Fitting a nanobody to the helices of profilin-2

Profilin-2, here as isoform IIb, presents a site with mixed chemistry. The helices at the two ends of its chain display aromatic and aliphatic side chains right beside polar and charged ones. A binder has to cover the oily parts while leaving the polar groups either in water or with a hydrogen-bond partner.

The target sequence is: MAGWQSYVDNLMCDGCCQEAAIVGYCDAKYVWAATAGGVFQSITPIEIDMIVGKDREGFFTNGLTLGAKKCSVIRDSLYVDGDCTMDIRTKSQGGEPTYNVAVGRAGRALVIVMGKEGVHGGTLNKKAYELALYLRRSDV

The starting nanobody (VHH) is: EVQLVESGGGLVQPGRSLTLSCAASGFKLDLYEGGWYRQAPGKQRELVAAILLSMKRYADSVKGRFTISRDNAKNSIYLQMNSLRPEDTALYYCAAAFAARNLDYWGQGTQVTVSS

Predicted complex (target, then binder):
Amino acid sequence: MAGWQSYVDNLMCDGCCQEAAIVGYCDAKYVWAATAGGVFQSITPIEIDMIVGKDREGFFTNGLTLGAKKCSVIRDSLYVDGDCTMDIRTKSQGGEPTYNVAVGRAGRALVIVMGKEGVHGGTLNKKAYELALYLRRSDV
Amino acid sequence: EVQLVESGGGLVQPGRSLTLSCAASGFKLDLYEGGWYRQAPGKQRELVAAILLSMKRYADSVKGRFTISRDNAKNSIYLQMNSLRPEDTALYYCAAAFAARNLDYWGQGTQVTVSS
Repeated sequence: MAGWQSYVDNLMCDGCCQEAAIVGYCDAKYVWAATAGGVFQSITPIEIDMIVGKDREGFFTNGLTLGAKKCSVIRDSLYVDGDCTMDIRTKSQGGEPTYNVAVGRAGRALVIVMGKEGVHGGTLNKKAYELALYLRRSDV
Repeated sequence: EVQLVESGGGLVQPGRSLTLSCAASGFKLDLYEGGWYRQAPGKQRELVAAILLSMKRYADSVKGRFTISRDNAKNSIYLQMNSLRPEDTALYYCAAAFAARNLDYWGQGTQVTVSS
């Protein structure tokens, strides 16, 4: 039963997400668990630094990547007490759909979810927010 | 001391319902992923249902028939089993997991037998 994959499975279970991940951003700065076969399993420490870094402006102009997938940042409240979330959208390459992404920040880990086509960003934000809050209450 | 104690198992006829209960002591269950597992003779233990926060997961074989729930005031989780079938016959275990700390707790199990 136990393991970081269990949190990924819980995020995936209602069918709204195409992939999810738990990603460390402190001493253990790498992917702890992720949906197999997606892009989140390939998130790098440099990509993690872009998400959690002090520069909260550059990514609005330059975007960021998640497992090399190019993304736009829609809203940043990652360091806002009572929120600790970030809303992101993938960029279309070759006419593919765009997908919404939400990030929730716990004390040592990020909760990241990508929705299926047409899943609203608010739905994903709620999922990331709630699990990140739970992990913070659990000292993670 | 940490304990998980299952109850509510028994012999029931096919098509009937049964409610399993699992009471936790020594820790607060709401901080854990709660789960029900089952093991039939000669088979590997399998996940039946799990609950974390408001998120519920079910094995494909029980979707639509079984419902997991949690009552934090009673520090308990439940499994409502409807439309029982002979293949649901198994020893059912309650489990609690805290993946962030690599902790698992298990009950002793309660037998469910579905037979004419």

All structures and binding effects described here are predictions, and none has been measured. Residues are numbered sequentially along each chain, without an antibody numbering scheme.

In the starting model, the nanobody's CDR2 loop lies across both helices, around target Asn10 and Tyr134, and CDR1 hydrogen-bonds to the same region. CDR3 reaches both ends of the target chain. Each variant is made from and compared with the current lead, meaning the best design so far.

Variant 1. Tyr32Leu, in CDR1, ranks worse than the starting design. The tyrosine only grazes target Tyr134, so its contacts do not explain the loss, and the variant cannot be placed on the target with confidence.

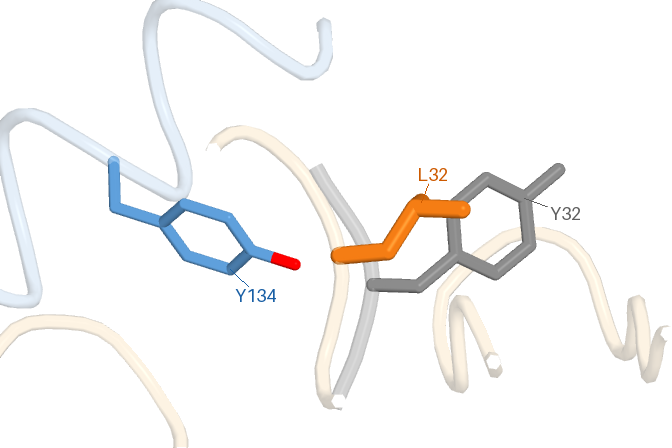
Tyr32Leu beside target Tyr134, with the old side chain in gray, the new one in orange and the target in blue. The close-ups each come from a single predicted structure, whose polar contacts are dashed; the text follows the consensus of the predictions, so the two can differ.

Variant 2. Leu52Gln, Leu53Lys and Arg57Lys in CDR2, with Phe98Ile in CDR3, are together predicted to be deleterious. In the lead, the two leucines cover target Tyr7, Asn10, Leu131 and Tyr134, while Arg57 hydrogen-bonds to target Asn10 and Phe98 rests on target Ser138. No reliable pose emerges. Putting polar groups on a largely oily patch is a plausible cause, but the swaps cannot be judged separately.

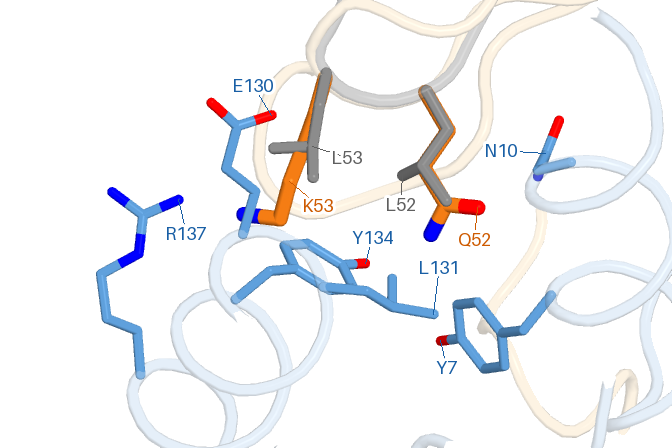
Leu53Lys and Leu52Gln, overlaid on the lead's pose, near target Tyr7, Leu131 and Tyr134.

Variant 3. Combining Leu52Phe and Lys56Ile in CDR2 with Ala99Phe and Ala100Pro in CDR3 ranks worse. Lys56 hardly meets the target, but Leu52 and Ala99 both sit against target Tyr7, which also hydrogen-bonds to the backbone of Ala100. The new binding geometry is uncertain. The added rings may crowd that tyrosine, or proline may distort the loop.

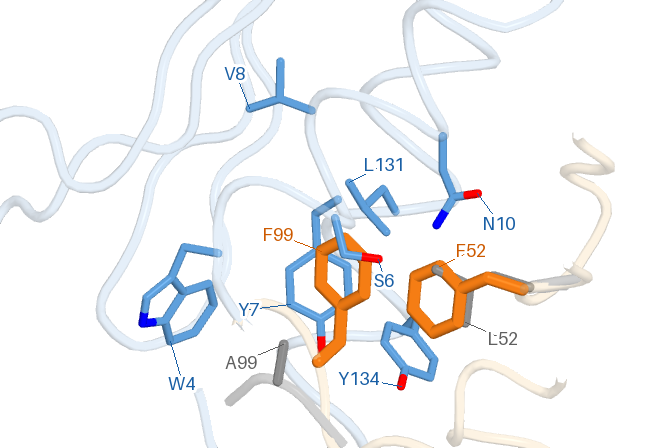
Leu52Phe and Ala99Phe, overlaid on the lead's pose, around target Trp4, Tyr7 and Tyr134.

Variant 4. On its own, the CDR3 swap Ala100Trp ranks worse. Alanine touches target Trp4 as well as making its backbone bond to Tyr7. The much larger indole may be hard to accommodate in this version of the loop, though there is no dependable pose to confirm that.

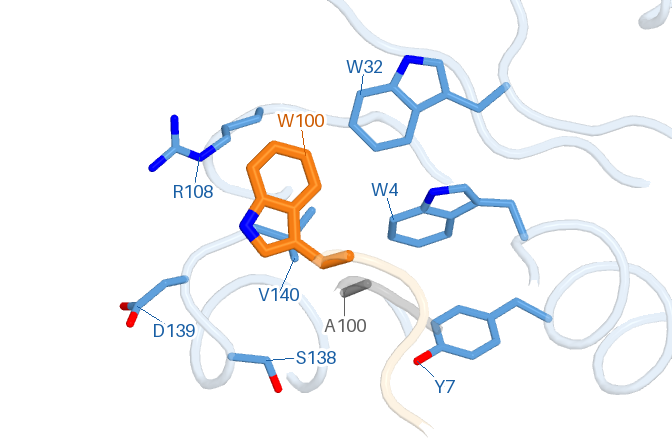
Ala100Trp with target Trp4, Tyr7, Arg108 and Val140.

Variant 5. Phe98Asn, also in CDR3, ranks far better and becomes the current lead. Where phenylalanine simply leans on target Ser138, asparagine hydrogen-bonds to it. Nearby, the binder's Ala99 backbone gains a hydrogen bond to target Tyr7, and its Arg101 gains one to the backbone of target Arg137. A polar side chain seems to suit this helix end better than a hydrophobic ring, perhaps letting the whole loop settle.

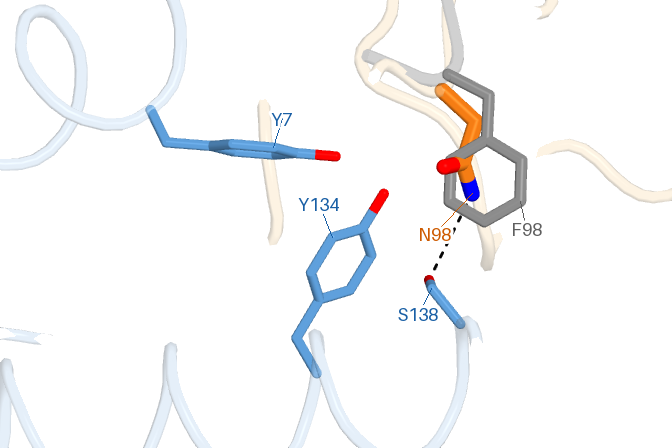
Phe98Asn beside target Tyr7, Tyr134 and Ser138.

Variant 6. Ala100Trp, now alongside Asn98, is predicted to be deleterious. The indole keeps alanine's contact with target Trp4 and extends to target Trp32 and Arg108, while binder Ala99 also reaches Trp4. However, the hydrogen bonds from Asn98 to target Ser138 and from Arg101 to target Arg137 disappear. The loop may be shifting to admit the ring, at a cost the extra packing does not repay.

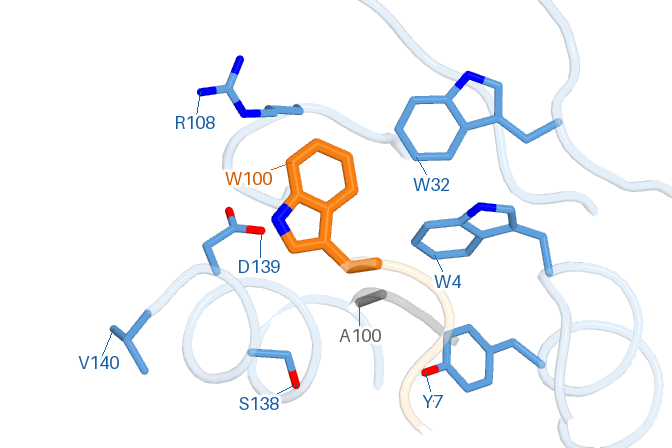
Ala100Trp among target Trp4, Trp32, Arg108 and Ser138.

Variant 7. The CDR1 swap Glu33Leu is predicted to be neutral, so the lead stays. Glutamate touches target Met1 and hydrogen-bonds to Ser6 and Asn10, whereas leucine only rests against Ser6. Binder Arg57, Asn98 and Arg101 also lose hydrogen bonds. Gains elsewhere may compensate: backbone hydrogen bonds link Tyr32 to target Tyr134 and Met55 to target Asn10, and Leu52 reaches target Leu131.

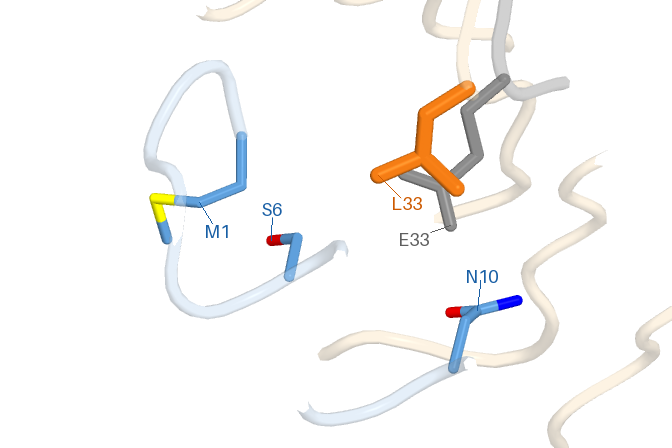
Glu33Leu facing target Met1, Ser6 and Asn10.

Variant 8. Leu31Tyr, in CDR1, ranks about the same and is not kept. Leucine's packing against target Arg137 goes, but the backbone hydrogen bond to target Tyr134 survives. A main-chain contact is available to either residue, which probably explains the tolerance.

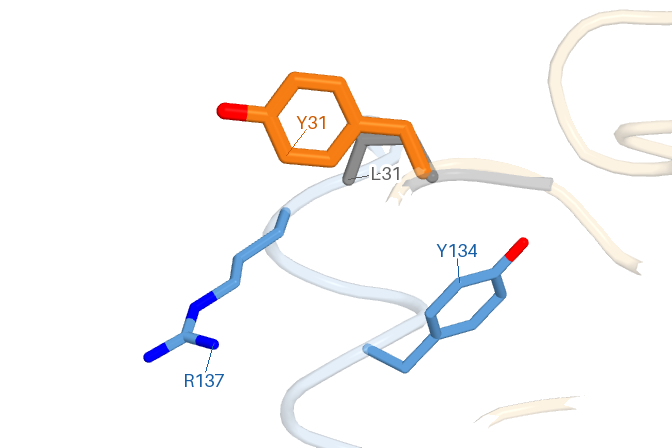
Leu31Tyr next to target Tyr134 and Arg137.

Variant 9. With Leu52Asn in CDR2, the design ranks far worse. Leucine spans the two helices, touching target Tyr7, Asn10 and Tyr134, and without it the model finds no convincing placement. Asparagine is similar in size but polar, which suggests that the space between these tyrosines needs a hydrophobic occupant.

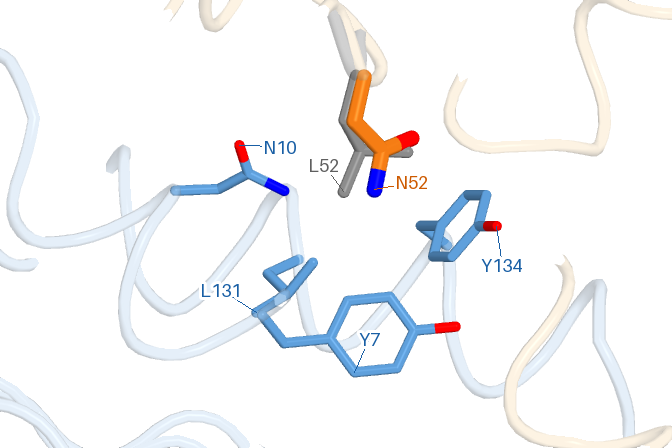
Leu52Asn, overlaid on the lead's pose, among target Tyr7, Asn10, Leu131 and Tyr134.

Variant 10. Ala100Leu in CDR3 is predicted to be strongly deleterious. The lead's small methyl group fits against target Trp4, while the leucine variant has no well-defined binding mode. Added hydrophobicity is evidently not enough here, and leucine's branched shape may fit poorly.

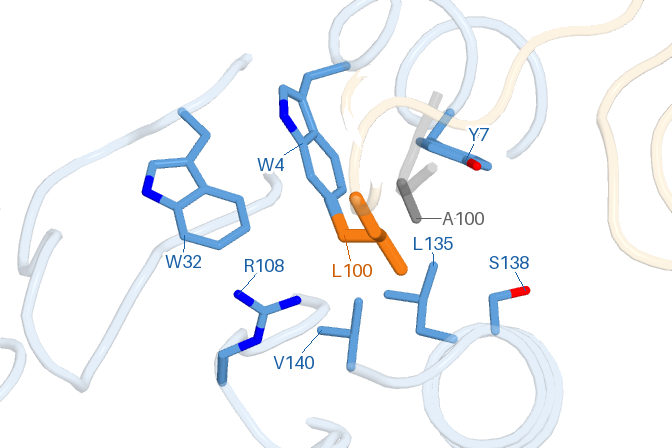
Ala100Leu near target Trp4, Tyr7, Leu135 and Val140.

Variant 11. Arg57Lys in CDR2, joined by Ala97Ser, Ala99Gly and Ala100Pro in CDR3, ranks far worse. In the lead, Arg57 hydrogen-bonds to target Ser6 and Asn10 and forms a salt bridge with Asp9, while the alanines cover target Met1, Gly3, Trp4 and Tyr7. The variant's pose is unresolved. Lysine offers fewer hydrogen-bonding options than arginine, and glycine and proline change backbone preferences, so either loop could be responsible.

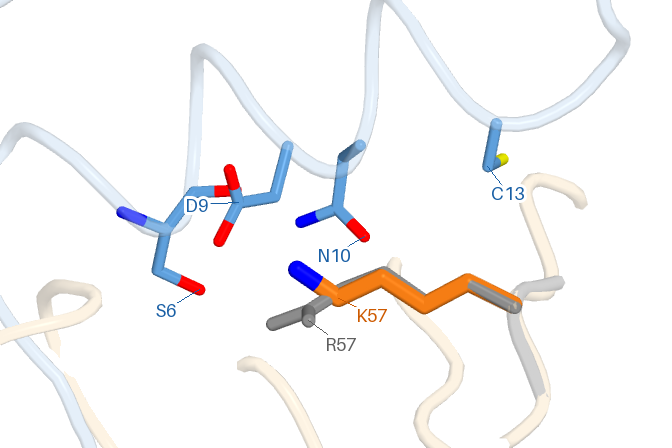
Arg57Lys, overlaid on the lead's pose, beside target Ser6, Asp9, Asn10 and Cys13.

Variant 12. The prediction for Arg101Lys, in CDR3, is neutral, and arginine is retained. Lysine lies against target Ser138, giving up both the salt bridge to Asp139 and the hydrogen bond to the Arg137 backbone. Those links appear to add little, as is common when water competes for charged groups.

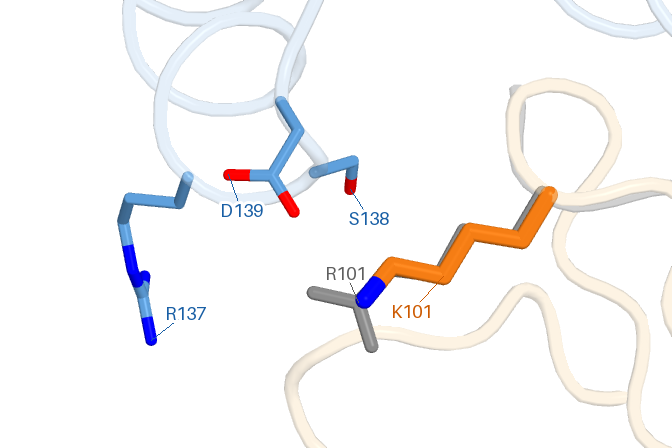
Arg101Lys with target Arg137, Ser138 and Asp139.

Variant 13. Pairing Tyr32Met in CDR1 with Leu52Val in CDR2 ranks worse. Position 32 remains at the fringe of target Tyr134. Valine still meets target Asn10 and Tyr134 but no longer reaches Tyr7. CDR3 picks up packing with target Met1, Trp4 and Val140 and loses its hydrogen bond to Arg137. The shorter side chain at 52 is the likelier culprit, although this variant does not isolate it.

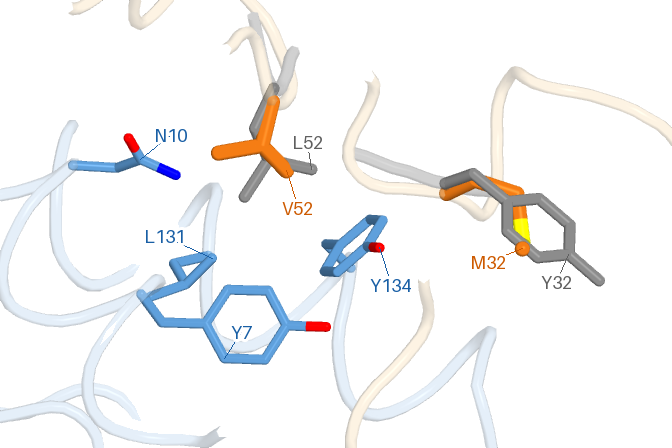
Leu52Val and Tyr32Met with target Tyr7, Asn10, Leu131 and Tyr134.

Variant 14. Met55Phe in CDR2 and Asp104Glu in CDR3 are together predicted to be beneficial, and both enter the current lead. Phenylalanine covers target Asn10 and Leu11 just as methionine does, and either acid at 104 only brushes target Met1. A rigid ring may fill the patch more snugly, but the unchanged contacts cannot show which swap helps.

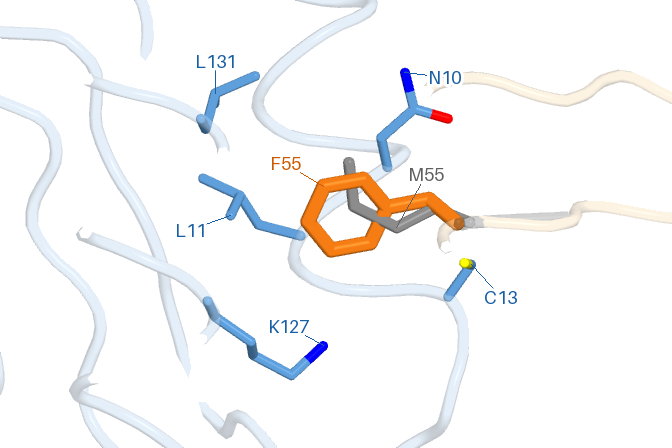
Met55Phe near target Asn10, Leu11, Lys127 and Leu131.

Variant 15. Tyr32Phe in CDR1, Leu53Val in CDR2, and Asn98Arg and Ala100Trp in CDR3 rank better as a set and are all carried forward. Trp100 lies against target Trp4, Arg108 and Val140, though alanine's backbone bond to Tyr7 is lost. Arg98 rests on target Ser138 without asparagine's hydrogen bonds, and Arg101 loses its salt bridge. Val53 keeps target Tyr134 but releases Glu130 and Leu131, the latter now covered by binder Phe55. Binder Ala50 and Ala99 gain contacts with target Met1 and Trp4 respectively, while Phe32 stays peripheral. Since Ala100Trp alone ranks worse in earlier leads, the other changes may help accommodate it, but no single swap can take the credit.

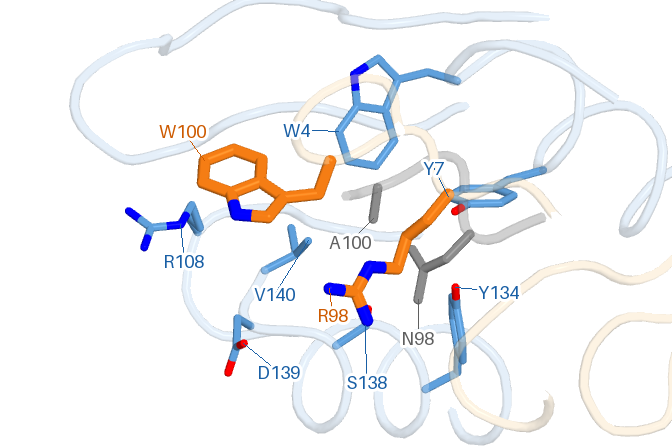
Ala100Trp and Asn98Arg among target Trp4, Arg108, Ser138 and Val140.

Variant 15 is the best design overall and ranks far better than the start, with a confidently predicted interface. It differs from the start by Tyr32Phe, Leu53Val, Met55Phe, Phe98Arg, Ala100Trp and Asp104Glu.

Its sequence is: EVQLVESGGGLVQPGRSLTLSCAASGFKLDLFEGGWYRQAPGKQRELVAAILVSFKRYADSVKGRFTISRDNAKNSIYLQMNSLRPEDTALYYCAAARAWRNLEYWGQGTQVTVSS

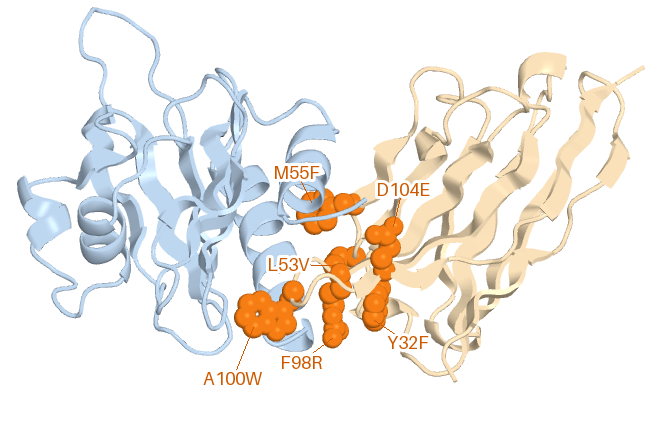
The final complex, with the target in pale blue, the binder in pale orange and side chains that differ from the start as orange spheres.

For this target, the predictions favor a hydrophobic CDR2 bridging the two helices. Leucine at binder position 52 reaches both target Tyr7 and Tyr134, supported by an aliphatic residue at 53 and phenylalanine at 55. Beside them, binder Glu33 and Arg57 supply hydrogen bonds to target Ser6 and Asn10, although leucine is tolerated at 33. Positions 31 and 101 also accept the alternatives tried.

In CDR3, the predictions favor a polar side chain at 98, and the best design keeps small alanines at 97 and 99 against the target's N-terminus. Position 100 depends on context, with alanine preferred in single swaps and tryptophan favored only in combination with other changes. The choices to avoid are a polar residue at 52, phenylalanine at 98 and bulk added at 100 in isolation. Resizing Leu52 or putting proline at 100 also looks unfavorable, though that evidence comes only from combined swaps.